Designing a minibinder against YtkD

YtkD is a nucleoside triphosphatase from Bacillaceae. The site addressed here combines strands, loops and helical residues, and the binder is a helical protein of 93 residues.

Target sequence: MRLIFGSKNEHVEYRVRKGAYAVIFNDLKDKVLAVQTPSGHHFLPGGGMEDNESEIECLKREMIEETGNKIEINSFIGNAICYFYSTKNEPLLSDGYFYRAKLLERVQDPVEVHHYAKWVKLEEMEDSFFHEHQIWAIKKGLNSRVTLT

Starting binder: MSRRLRDLRIALVNLSDNFADLERSDLVSERIKREMARLRVEIDAQAEYIREEGKGEEAAAELLARVYDKLQELAEEEGNEYLLSWIRAFFVH

A model of the two together, with the target as the first chain:
């Protein structure tokens, strides 16, 4: 059973956006990697799946586009959905698949020029991140015991 | 204040700041700069209303949607690809 965040308005139709997102901690595990948009909001790196992509393929592609880095996928954290309104007031359902990952070498310049990758202190993340289900994923990722060796 | 109202206020404040930056740049036309200056009056007033009164969620959301529509229209009319990409990044589909 997957978790549900946000408040559904029963009178509107929500556009579903299925995506894969990375939870990446720094070496000290006191910060998490975020993408900041011009609106000042913070999001986990990742994004929507394209046709015929797996979640892993999507996440690796999005990381290169947003940060220019390869990643190592360590474990699956979980699936959660979040009902919300975009900054342009569109009703959306984010159907998120969250993976704990490690940042590897940078292989190109990022393609997205208006997003800024930055480390967010875990003590500040609840006030920084836009989506409630991403906050949940970060917390669950800190406590994950599944290790790929 | 609720998380949504807080997020709307943050968006309005940053929208005003970004408009100020674009107004000082060569990245947008003088026509767009004039429209940004006009919209900033409404944007700043709504952000201040939220700060002072702790309410105004619906009005803020509607204002942001109107600003999106107007900027998108202007950017498309002038073929300003920089502004089109900035709009996508700011407003999140």
């Amino acid at each position: 059973m997957r978790l549900i965040f946000g408040s559904k308005n029963e009178h509107v139709e929500y556009r579903v956006r299925k995506g894969a997102y990375a939870v990446i901690f720094n070496d000290l595990k006191d910060k998490v990697l975020a993408v900041q948009t011009p609106s000042g909001h913070h999001f986990l790196p990742g994004g929507g799946m394209e046709d015929n992509e797996s979640e892993i393929e999507c996440l690796k592609r999005e990381m290169i586009e947003e940060t220019g880095n390869k990643i190592e996928i360590n474990s699956f954290i979980g699936n959660a959905i979040c009902y919300f309104y975009s900054t342009k007031n569109e009703p959306l359902l984010s159907d998120g698949y969250f993976y704990r990952a490690k940042l590897l070498e940078r292989v190109q310049d990022p393609v997205e020029v208006h997003h800024y990758a930055k480390w967010v202190k875990l003590e500040e993340m609840e006030d920084s991140f836009f989506h409630e289900h991403q906050i949940w994923a970060i917390k669950k990722g800190l406590n994950s015991r599944v290790t790929l060796t | 204040m609720s998380r949504r109202l807080r997020d709307l206020r943050i968006a309005l404040v940053n929208l005003s700041d970004n408009f100020a930056d674009l107004e000082r740049s060569d990245l947008v036309s003088e026509r767009i700069k004039r429209e940004m200056a006009r919209l900033r009056v409404e944007i700043d007033a709504q952000a201040e209303y939220i700060r002072e009164e702790g309410k105004g969620e619906e009005a803020a959301a509607e204002l942001l949607a109107r600003v999106y529509d107007k900027l998108q229209e202007l950017a498309e009319e002038e073929g300003n690809e920089y502004l089109l990409s900035w709009i996508r990044a700011f407003f999140v589909h």

All structures and outcomes below are computed predictions, not laboratory measurements. Each variant is made from, and compared with, the template, meaning the best design so far. Every change is to the binder.

1. What happens with p.Leu64Ile, at a helix 3 leucine resting on target Thr87? The predicted effect is strongly negative. Isoleucine still touches Thr87, while binder Asp7 loses its hydrogen bond to target His41. Branching nearer the backbone may shift the fit, though the local contacts do not explain so large a drop.

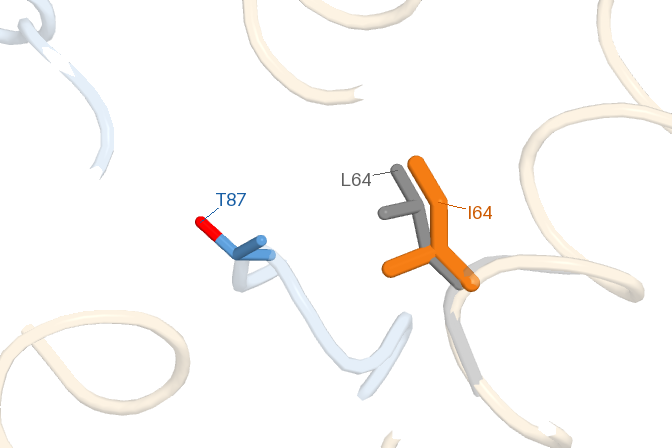
The p.Leu64Ile change beside Thr87, with the old side chain gray, the new one orange and target residues blue. Throughout, dashed lines are the polar contacts of just the one model drawn; only those that persist from model to model count as bonds in the text.

2. In helix 1, Arg3 hydrogen-bonds to the target backbone at Glu126 and Phe129 and lies against Glu132. How does p.Arg3Ile fare? It has a negative predicted effect. Isoleucine lies against target Tyr85 and Phe130 but cannot donate side-chain hydrogen bonds, and the new packing apparently fails to compensate.

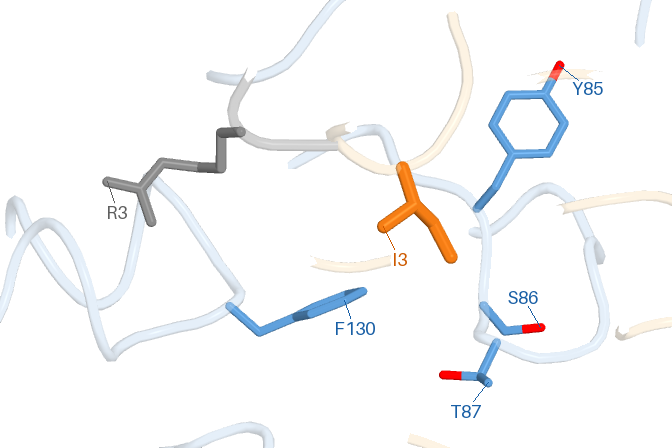
The p.Arg3Ile change near target Tyr85 and Phe130, with the old binder overlaid on the new pose.

3. What follows from p.Asn18Gly with p.His93Pro, when Asn18 in helix 1 bonds to the backbone of target Pro38 and the terminal His93 grazes target Arg17 and Leu92? Together their predicted effect is negative. Glycine makes no lasting contact, while proline meets target Phe43 and bonds through its backbone to Arg17. The lost asparagine bond may matter, but neither change is tested alone.

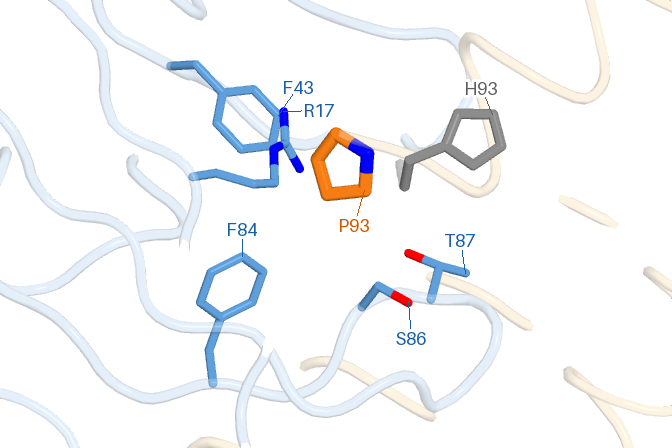
The p.His93Pro change near target Arg17 and Phe43, with the old binder overlaid on the new pose.

4. Phe91 in helix 4 lies against target Thr87 and Lys88 and shares a backbone hydrogen bond with Thr87. What does p.Phe91Tyr do? The prediction is negative. Tyrosine keeps only the Thr87 packing, and the backbone bond passes to binder Val92. The added hydroxyl seems to rearrange the binder's tail.

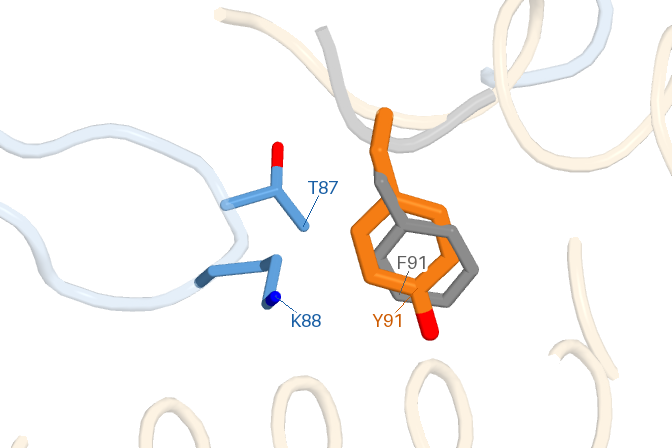
The p.Phe91Tyr change beside target Thr87 and Lys88.

5. What comes of p.Ile10Tyr, where helix 1 only brushes target Ser39 and His41? A negative effect is predicted. Tyrosine packs against target Gly40 and His41 and bonds to the Gly40 backbone. These added contacts leave the decline unexplained, although the ring may be too bulky.

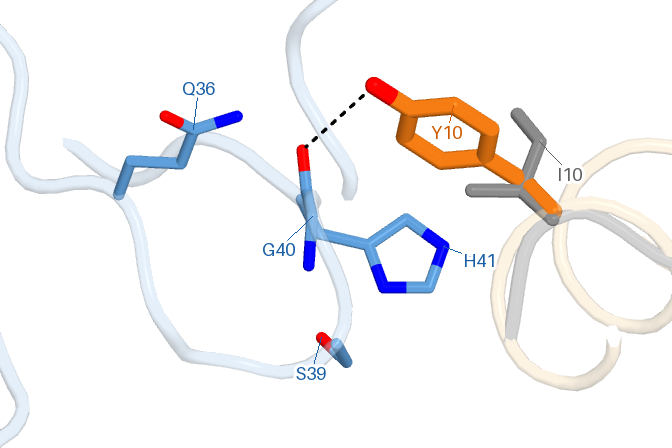
The p.Ile10Tyr change near target Ser39, Gly40 and His41.

6. How do p.Arg40Lys and p.Ile50Val fare together, at helix 2 positions with no stable target contact? The predicted effect is positive, and this variant becomes the template. Neither new residue engages the target, though binder Arg6 gains a bond to the backbone of target Asp127. The benefit is presumably indirect and cannot be assigned to either change.

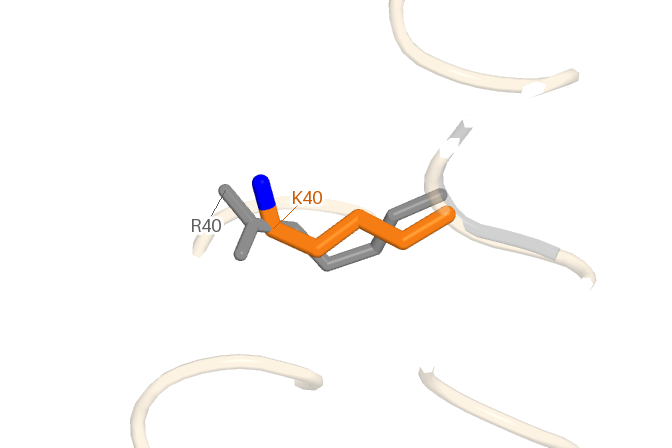
The p.Arg40Lys change, with no target residue close enough to draw.

7. In this template, His93 packs against target Phe43, Phe84 and Ser86 and hydrogen-bonds with Arg17 and Thr87. What does p.His93Gln bring? Its predicted effect is sharply negative. Glutamine retains only the backbone bond to Arg17, and binder Phe91 loses contact with target Lys88. Histidine's flat, polar ring probably suits this partly aromatic patch better than a flexible amide.

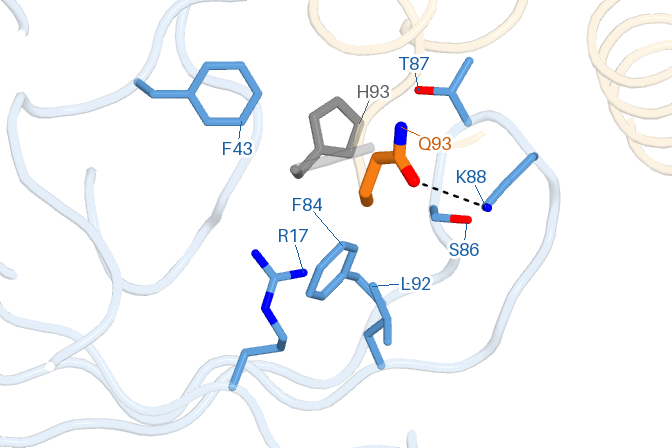
The p.His93Gln change near target Arg17, Phe43, Phe84 and Thr87.

8. What results from p.Arg3Tyr with p.Asp7Glu in helix 1, where Arg3 bonds to the backbone of target Glu126 and Phe129, and Asp7 bonds to His41 and touches His41 and Phe130? The pair has a large negative predicted effect. Both new residues reach only Phe130, tyrosine faintly, and binder Arg6 loses its salt bridge to target Asp127. Lost polar anchoring is a likely cause, with each change's share unknown.

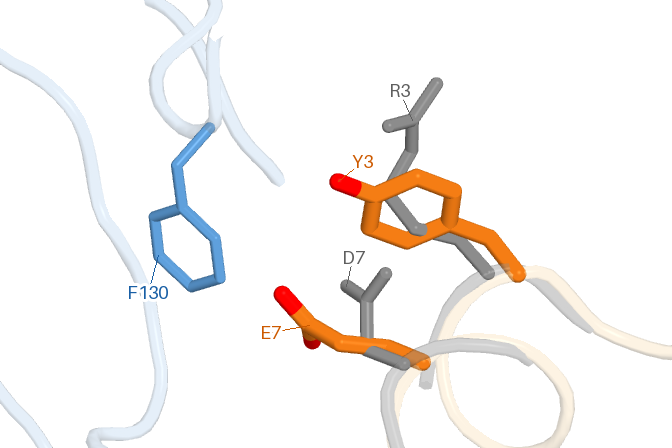
The p.Arg3Tyr and p.Asp7Glu changes near target Phe130, with the old binder overlaid on the new pose.

9. Arg6 in helix 1 meets target Asp127 through packing, a salt bridge and a hydrogen bond. What is the effect of p.Arg6Leu? It is predicted to be strongly negative. Leucine finds no lasting partner, and binder Asp7 and Ile10 also lose packing. A shorter, uncharged side chain appears poorly matched to this acidic spot.

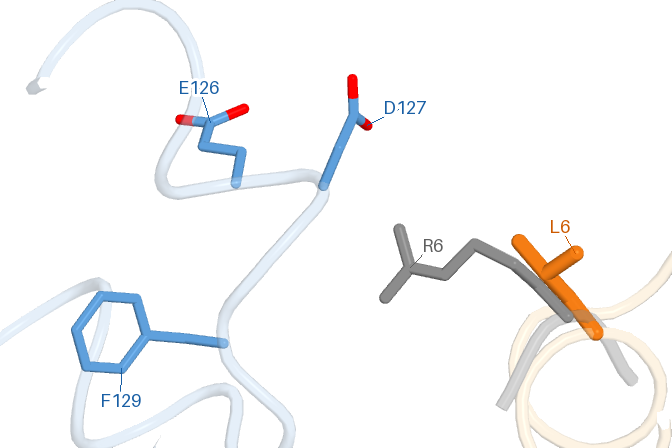
The p.Arg6Leu change near target Glu126, Asp127 and Phe129.

10. What happens with p.Val92Asp, at a tail residue lying against target Lys88? The prediction is positive, making this the template. Aspartate forms a salt bridge with Lys88 and bonds through its backbone to target Arg17, while binder His93 gains backbone bonds to target Thr87. Charge pairing plausibly steadies the tail.

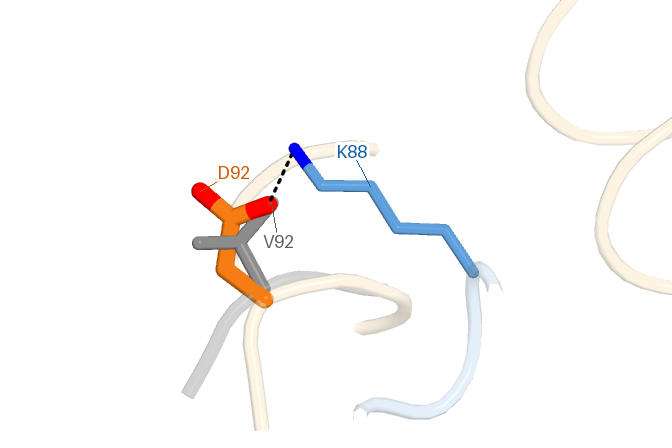
The p.Val92Asp change beside target Lys88.

11. How does p.Asp7Gln with p.Asp92Phe compare, given that Asp7 contacts target His41 and Phe130, and Asp92 bonds with Arg17 and Lys88? The predicted effect is roughly neutral, so the template stays. Glutamine adds a bond to the Phe130 backbone, whereas phenylalanine merely rests on Lys88, without the salt bridge. A gain and a loss may cancel, but this variant cannot separate them.

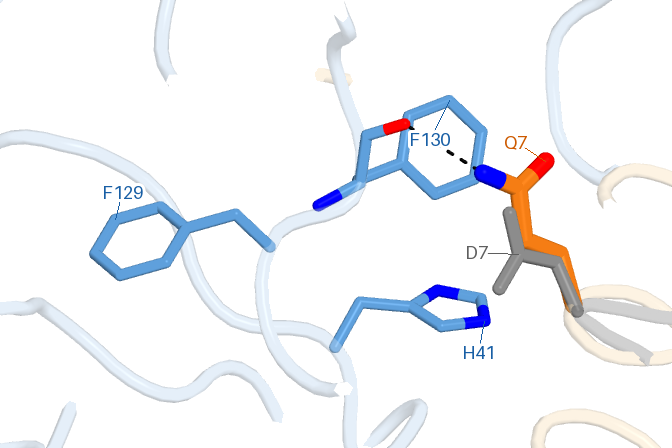
The p.Asp7Gln change near target His41, Phe129 and Phe130.

12. What does p.Glu35Ala do at a helix 2 position without stable target contacts? Essentially no effect is predicted, and the change is not kept. Alanine makes no lasting contact either, which probably explains the indifference.

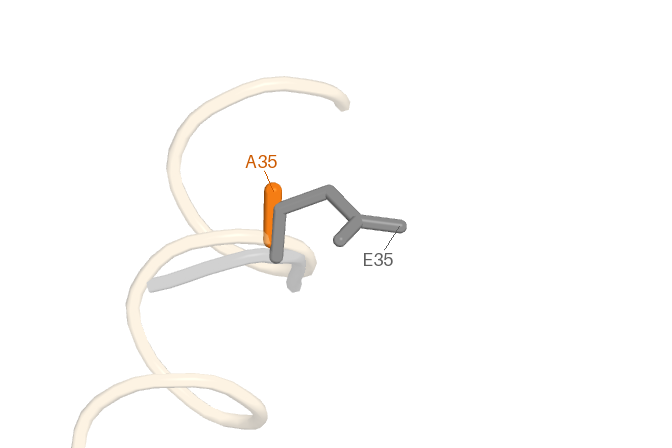
The p.Glu35Ala change, with no target residue close enough to draw.

13. Ala61 in helix 3 just grazes target Asn89. What follows from p.Ala61Tyr? The predicted effect is strongly negative. Tyrosine presses against target Tyr85 and Asn89, but binder Arg4 loses its bond to Asn89, and binder Phe91 its backbone bond to target Lys88. The large ring likely crowds out existing interactions.

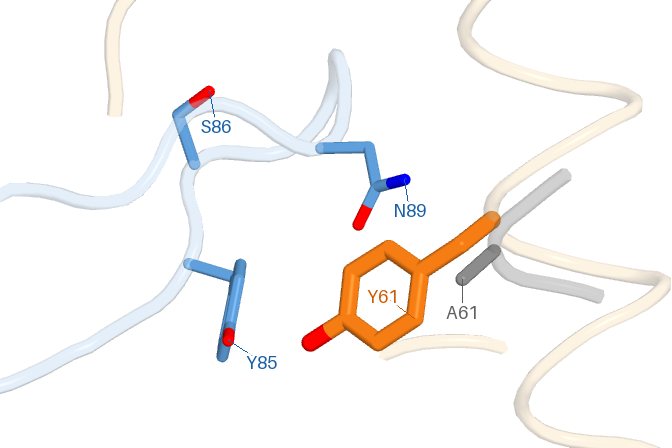
The p.Ala61Tyr change near target Tyr85, Ser86 and Asn89.

14. What comes of p.Asp7Asn, where the aspartate touches target His41 and Phe130 and bonds through its backbone to His41? A positive effect is predicted, and the variant becomes the template. Asparagine keeps those contacts and adds a bond to the Phe130 backbone, while binder Arg3 gains a salt bridge with target Glu126. The amide likely helps by offering a hydrogen-bond donor at aspartate's size.

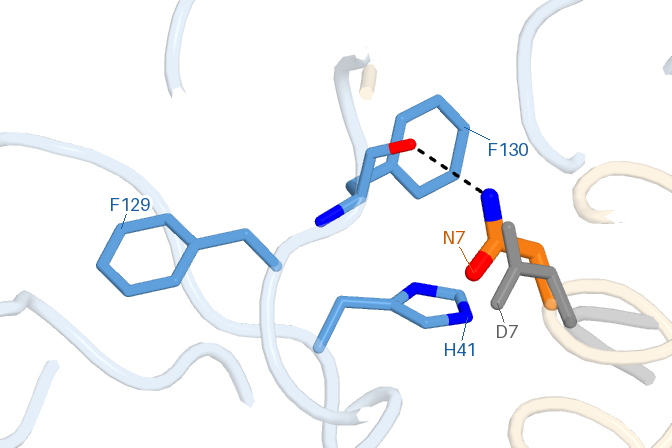
The p.Asp7Asn change near target His41, Phe129 and Phe130.

15. How does p.Ala65Glu fare, where helix 3 brushes target Thr87, Lys88 and Asn89? The predicted effect is about neutral, leaving the template unchanged. Glutamate touches and hydrogen-bonds to Asn89, a gain perhaps offset by the cost of restraining a flexible, charged side chain.

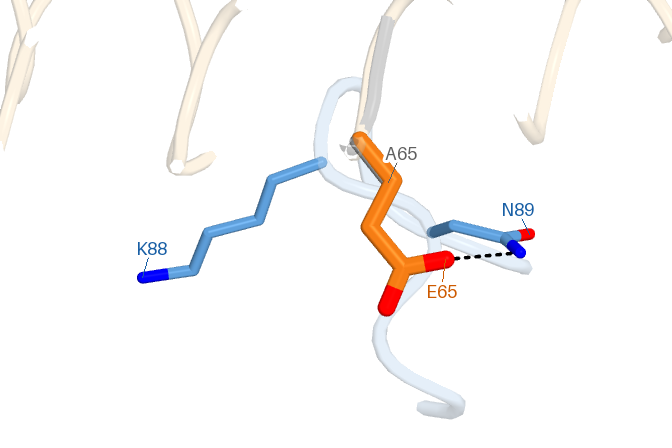
The p.Ala65Glu change near target Lys88 and Asn89.

The best design carries p.Asp7Asn, p.Arg40Lys, p.Ile50Val and p.Val92Asp. It is predicted to be far better than the start, with a confidently modelled interface.

Final binder: MSRRLRNLRIALVNLSDNFADLERSDLVSERIKREMARLKVEIDAQAEYVREEGKGEEAAAELLARVYDKLQELAEEEGNEYLLSWIRAFFDH

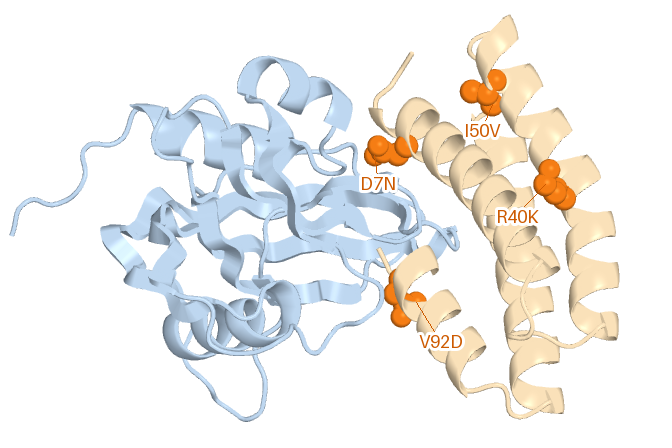
The final complex, with the target pale blue, the binder pale orange and the changed side chains as orange spheres.

Along binder helix 1, the predictions favor arginines at positions 3 and 6 facing target Glu126 and Asp127, and a short amide at 7 reaching the Phe130 backbone. Around target Thr87 and Lys88, they favor leucine at 64, phenylalanine at 91, aspartate at 92 and histidine at 93. Binder Asn14, Asn18, Tyr82, Ser85, Trp86, Ala89 and Phe90 together cover target Pro38, Ser39 and His114, although none is tested alone. The predictions argue against hydrophobic replacements for the two arginines, tyrosine at 10, 61 or 91, and assuming that extra contacts make a better design.